Changes to an antibody Fv against a Campylobacterota (2Fe-2S)-binding protein

The target was a (2Fe-2S)-binding protein from Campylobacterota, or possibly one domain of it: MTMEEIGKLKSDYIVCECYEVTFGDILEAIDNGCDTIEAIVHETLASYGCELCQSRMIDNNKDREVHLDEILEYAKEKEYV

The starting Fv, numbered sequentially along each chain: VH: EVQLVESGAEVKKPGSSVKVSCKASGGTFSYDVISWVRQAPGQGLEWMGGILFLWGSANYAQKFQGRVTITADRSTSTVYMELSGLRSEDTAVYYCARISPNQGGQGLYLWGRGTLVTVSS VL: QSVLTQPPSASGTPGQRVTISCSGSSSKIGNKPFYWYQQLPGTAPKLLIYRDNKRLSGVPDRFSGSKSGTSASLAISGLRSEDEADYYCATLLSGPLRWVFGGGTKLTVL

In silico complex, binder last:
């Protein structure tokens, strides 16, 4: 998914299905200081039990449309002045 | 069907510690989160903390930070909660509760029967 | 300083509809899902409603949940004597890991 497409996701879009972790949950964790995938997982349970949403490298078959690594990359770009 | 089996009731003196166990019966824990919730007599429910079972990462409510330790034993599918520096207000029933992946966001769905811990002088 | 505030008691007669309120203390609560638990005397809490308005399988449809802003409500229609119990709302502070409970409401069926 492109950075432009990620910017259009709704807050309630489910990124990680196992614990129903939403785009809004992930952005809130990042806004509160999570700047690594590991920190996001510990704060939200994103990818805990379902790893495919964690990264593009893990999701070889493209079973997910967007991943934590992409969302973190998106958030870092938008927070740059 | 998986059930949560807690350890038996305990009577403790002020200043001591208690360690309550919560074991999976009829299955095992995996990518579960096990939480501890207590209830003093005639009082409400109070979340104490929880643990990501496979990773061993525990999180605590601020009120209990420094007094509570939650640990996991993967070989026995058992979680332990240890509360130190016991006082009379720690007299309560201590519940474990389980959150499992792929449960549609049901939260704390499966609960143990509770363990009564009495702190008396 | 409860994050979630419930009335300490509620009452009704058989056949009536009663509601139990749960008020969040912060605007951040508006983005968080609400849960409702029933606790009969001497038993562990039982999940009734999850994520605002979804009934757990096996819960009668006379139990319903709703949310408006930072507040949630549990409604019980066709009140029965076996509904006499304590009721707790709960929500999440951070993902499905950190929980907070309301103070509970004792429901009496007259």

Every structure was modelled, and each effect on binding was computed rather than measured.

The heavy chain sat over two target loops. Heavy-chain Y31, D32 and L52 through W55 gathered around target Y48, W55 and S57 reached target H42, and CDR-H3 lay against target C18 and Y19. Light-chain K32 and R51 formed salt bridges with target E28 and E20, respectively. This was the initial working design.

Heavy-chain L54I was predicted to do essentially nothing to binding. This CDR-H2 position kept its backbone hydrogen bond to target Y48, which either side chain allows, although heavy-chain N102 lost its bond to target C18. The change was not kept.

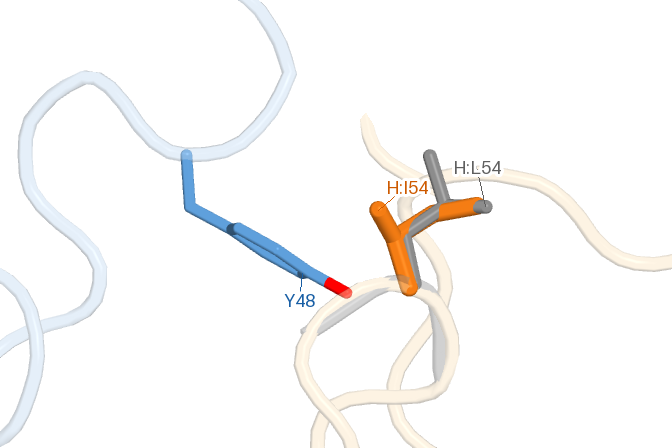
Heavy-chain L54I beside target Y48, with the old side chain gray, the new one orange and the target blue. These views use one predicted model apiece and draw its polar contacts as dashes; a bond that most other predictions lack is treated as absent in the text.

Light-chain P96M left predicted binding about as it was. The CDR-L3 proline had rested against target Y19 and L45, while the flexible methionine met only Y19, so the L45 contact seemed dispensable. Proline stayed.

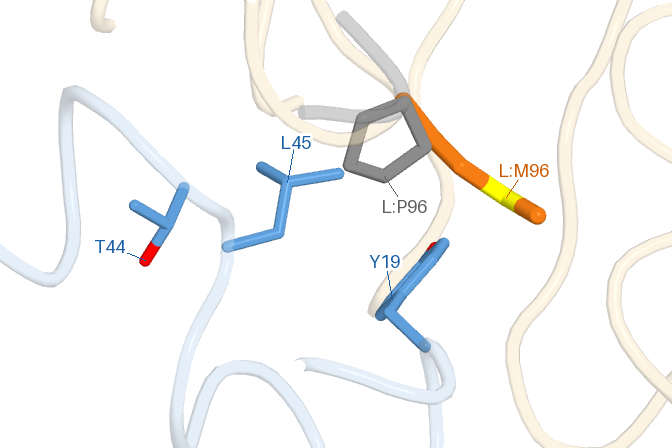
Light-chain P96M with target Y19, T44 and L45.

With heavy-chain D32I/W55T/S57Q, affinity was expected to fall sharply, and the variant was dropped. D32 had made a backbone hydrogen bond to target Y48, W55 had covered target V41, H42 and Y48, and S57 had hydrogen-bonded to H42. The variant could not be placed reliably. Losing the broad indole ring was a plausible cause, though it was not isolated.

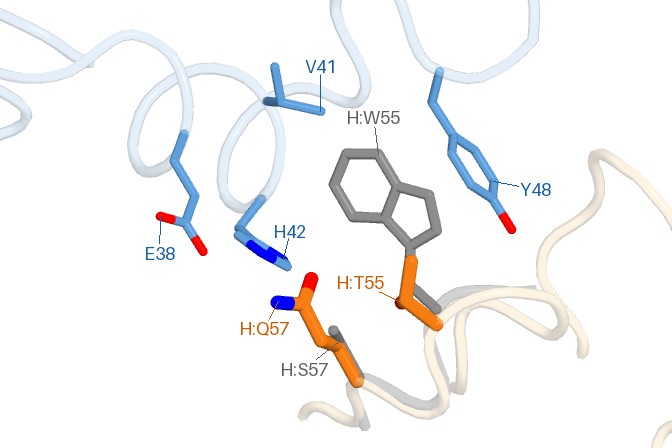
Heavy-chain W55T and S57Q laid onto the earlier pose, with target E38, V41, H42 and Y48.

Heavy-chain Y31N/D32Y/S57Q appeared unfavorable in the modelling and was set aside. It altered the same D32 and S57, plus Y31 in CDR-H1, which had lain against target Y48 and G49 and made a backbone hydrogen bond to target Y19. Asparagine offers much less surface than tyrosine, but the binding geometry was too uncertain to confirm that explanation.

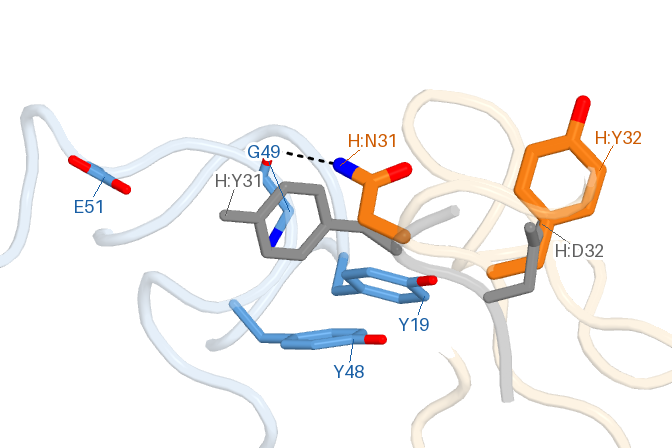
Heavy-chain Y31N and D32Y with target Y19, Y48, G49 and E51.

Heavy-chain S100F reduced predicted binding and was not kept. The CDR-H3 serine had only grazed target Y19, and no dependable arrangement emerged with phenylalanine. A bulky ring may have disturbed the loop, whose neighboring residues both met Y19.

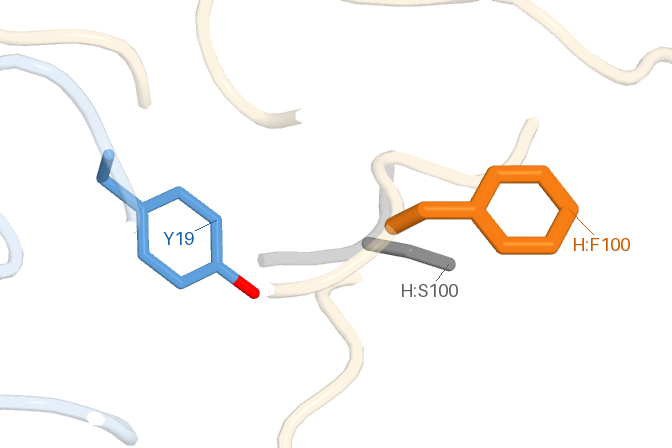
Heavy-chain S100F beside target Y19.

Heavy-chain L52K/S57V/G104L was computed to weaken binding and was discarded. L52 had nestled against target L45 and Y48, S57 had bonded to target H42, and G104 had skimmed target E20. The variant's placement was uncertain. A charge on a hydrophobic patch, a missing hydroxyl or a stiffer CDR-H3 could each have contributed.

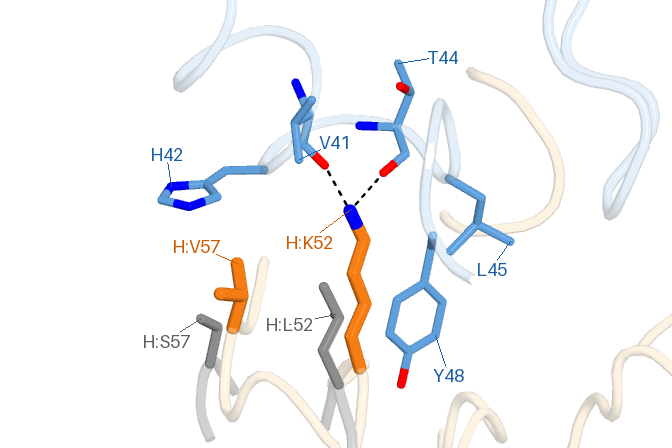
Heavy-chain L52K and S57V with target V41, H42, T44, L45 and Y48.

With heavy-chain S57D, affinity was expected to stay put. Aspartate, another short hydrogen-bond acceptor, kept the bond to target H42 and lay more snugly against it, while light-chain S94 drew against target E43. Neither brought a clear gain, so serine stayed.

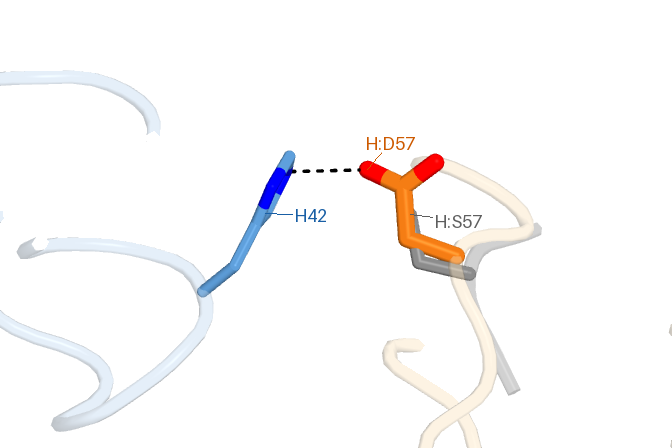
Heavy-chain S57D beside target H42.

Light-chain Y50K appeared favorable to binding in the model and entered the working design. The framework tyrosine had made no lasting target contact, whereas lysine lay along target E20 and formed a salt bridge, a likely source of the gain on this acidic surface. Nearby, light-chain R51 and K32 gave up their salt bridges, light-chain N31 hydrogen-bonded to target E28, and heavy-chain Q106 reached the backbone of target T44.

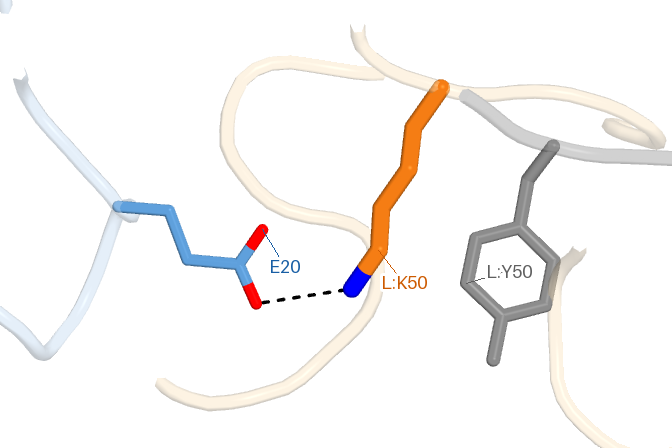
Light-chain Y50K beside target E20.

Heavy-chain S30D/I99L/G105A lowered predicted binding and was dropped. I99 had pressed against target Y19, while S30 had brushed target Y48 and G105 had brushed target Y19 and E20. No trustworthy complex emerged, and the old contacts did not explain the cost of such modest changes.

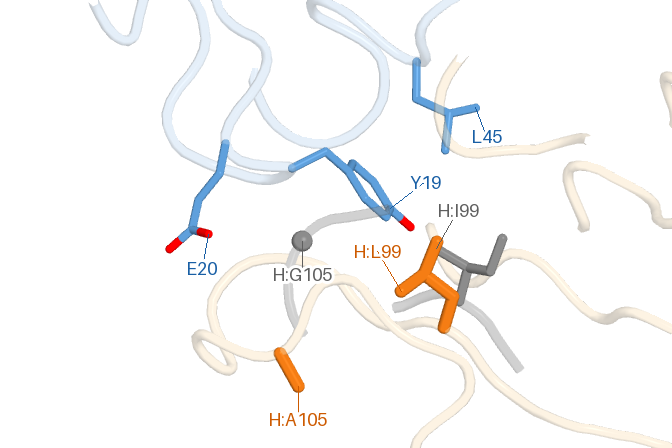
Heavy-chain I99L and G105A with target Y19, E20 and L45.

Heavy-chain L52T/L54F/I99M was predicted to strengthen binding and was carried forward. The smaller T52 released target L45 but stayed against target Y48. F54 kept the backbone hydrogen bond to Y48 and added ring contact that leucine had lacked. M99 remained against target Y19 and gained a backbone hydrogen bond to it.

Heavy-chain Q106 also settled against target Y19, light-chain K32 regained its salt bridge to target E28, and heavy-chain S57 let go of target H42. A closer fit around both tyrosines probably helped, though no single change could be credited.

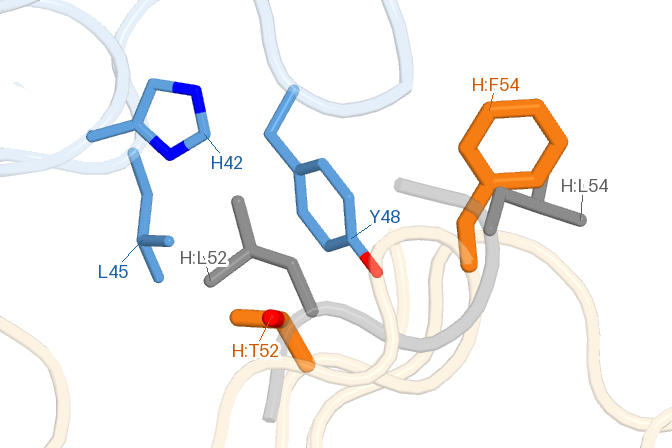
Heavy-chain L52T and L54F with target H42, L45 and Y48.

With heavy-chain T52I/M99W and light-chain K32H, affinity was expected to drop steeply, and the changes were rejected. The variant found no convincing position on the target. Isoleucine enlarged the residue against target Y48, tryptophan may have crowded target Y19, and mostly neutral histidine was a poor substitute for the lysine paired with target E28.

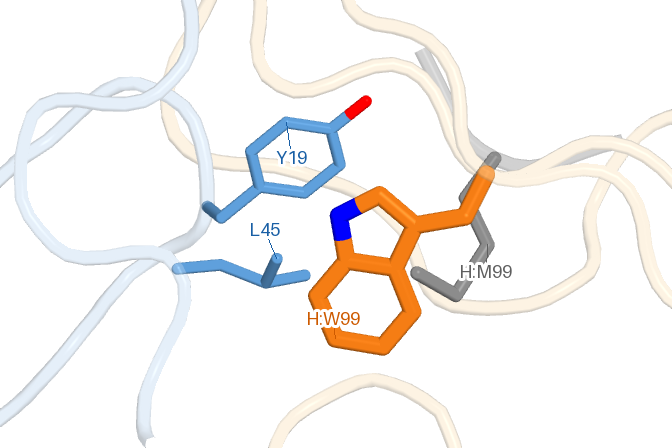
Heavy-chain M99W laid onto the earlier pose, with target Y19 and L45.

Heavy-chain S57T/Q106R with light-chain K50Y looked unfavorable to predicted binding and was not kept. Position 57 had no persistent contact before or after. Arginine lost the glutamine's contact with target Y19 and hydrogen bond to its backbone, and tyrosine lost the salt bridge to target E20. Heavy-chain N102 also left target C18. New salt bridges from light-chain K32 to target D25 and light-chain R51 to E20 apparently did not compensate.

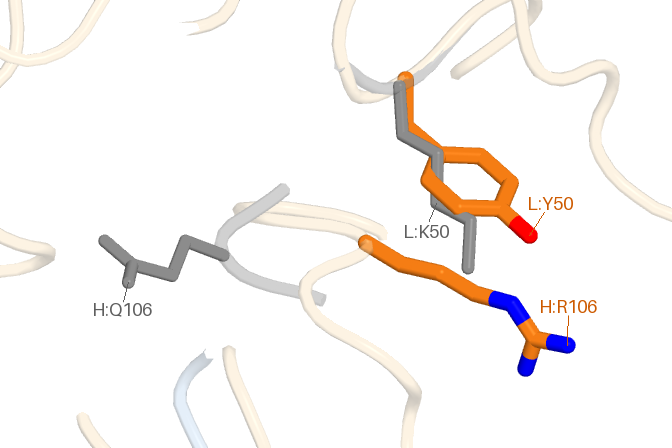
Heavy-chain Q106R and light-chain K50Y, with the old binder laid onto the new pose and no target residue close enough to draw.

Heavy-chain D32V/T52Y/M99E greatly reduced predicted binding and was discarded. D32 and T52 had met target Y48, and M99 had lain against target Y19. The variant's placement was unreliable, but tyrosine may have been too large at 52, and glutamate at 99 would have brought negative charge to an already acidic target.

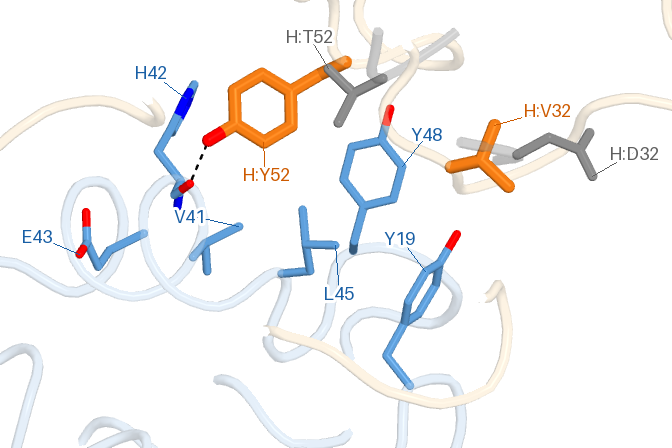
Heavy-chain T52Y and D32V with target Y19, V41, H42, E43, L45 and Y48.

Heavy-chain Y31L/N102S with light-chain R51N was computed to weaken binding severely and was set aside. Y31 had contacted target Y19, Y48 and G49, N102 had lain against target C18 with a backbone-to-backbone hydrogen bond, and R51 had hovered near target E20, T22 and D25. With no credible complex to inspect, lost aromatic surface and lost positive charge were only possible explanations.

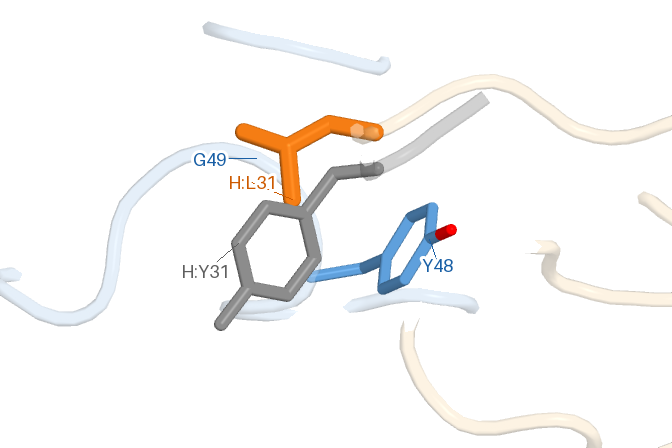
Heavy-chain Y31L with target Y48 and G49.

With heavy-chain S100K and light-chain K50F/G95S, affinity was expected to decrease, and the working design stood. The Fv shifted on the target. Position 100 went from grazing target C18 and Y19 to grazing target Y48, and position 95 traded a backbone hydrogen bond to target E43 for contact with target E28. Phenylalanine could not maintain the salt bridge to target E20, and heavy-chain M99 and Q106 loosened their hold on Y19. Either loss could have contributed.

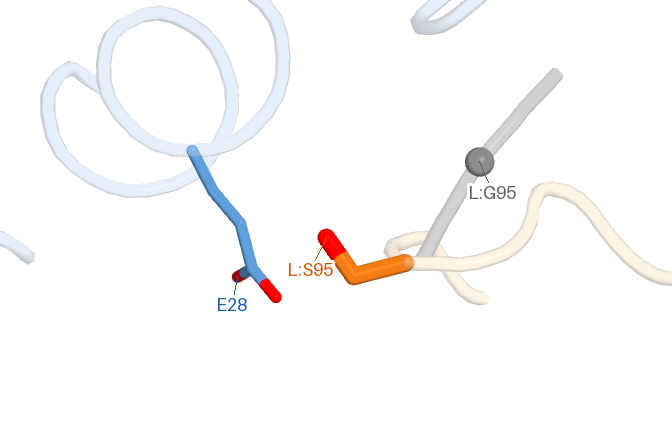
Light-chain G95S beside target E28, with the old binder laid onto the new pose.

Heavy-chain G104A with light-chain N31D/W99Q appeared favorable in the model and was adopted. None of these positions had held a stable target contact, and afterward only D31 even brushed the target, at S11. Elsewhere, light-chain K32 gained a salt bridge to target D25, light-chain R51 regained one to target E20, and light-chain S94 hydrogen-bonded to target E28, while light-chain G95 released target E43. The benefit was probably indirect, perhaps through loop positioning.

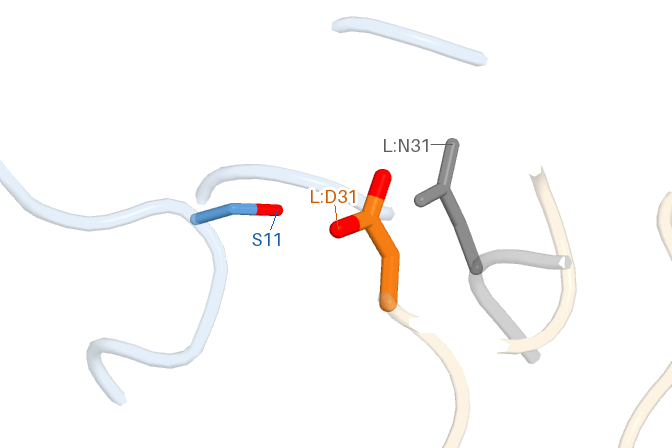
Light-chain N31D beside target S11.

The best design combined heavy-chain L52T/L54F/I99M/G104A with light-chain N31D/Y50K/W99Q: VH: EVQLVESGAEVKKPGSSVKVSCKASGGTFSYDVISWVRQAPGQGLEWMGGITFFWGSANYAQKFQGRVTITADRSTSTVYMELSGLRSEDTAVYYCARMSPNQAGQGLYLWGRGTLVTVSS VL: QSVLTQPPSASGTPGQRVTISCSGSSSKIGDKPFYWYQQLPGTAPKLLIKRDNKRLSGVPDRFSGSKSGTSASLAISGLRSEDEADYYCATLLSGPLRQVFGGGTKLTVL

Its predicted binding was far better than the starting design's, with moderate confidence in the modelled interface.

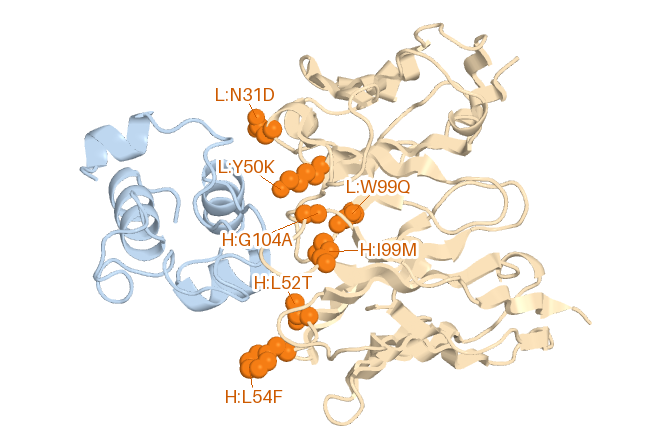
The whole final complex, with the target pale blue, the binder pale orange and side chains that differ from the start as orange spheres.

The predictions favored a binder that enclosed target Y48 and Y19. Around Y48, that meant aromatic heavy-chain Y31, F54 and W55, a small T52, and backbone hydrogen bonds from positions 32, 53 and 54. Around Y19 and neighboring C18, it meant flexible, uncharged heavy-chain M99 with P101, N102 and Q106. Target E20, D25 and E28 were best met by basic light-chain K32, K50 and R51, with K50 the only gain isolated by a single change.

The predictions tolerated aspartate at heavy-chain 57 and methionine at light-chain 96. They disfavored large side chains at heavy-chain 100, and variants that removed the rings at heavy-chain 31 or 55, put a bulky ring or a charge at heavy-chain 52 or 99, or stripped the light chain's positive charges. Most of those warnings rested on combined changes and uncertain structures, so they applied less firmly to any one position.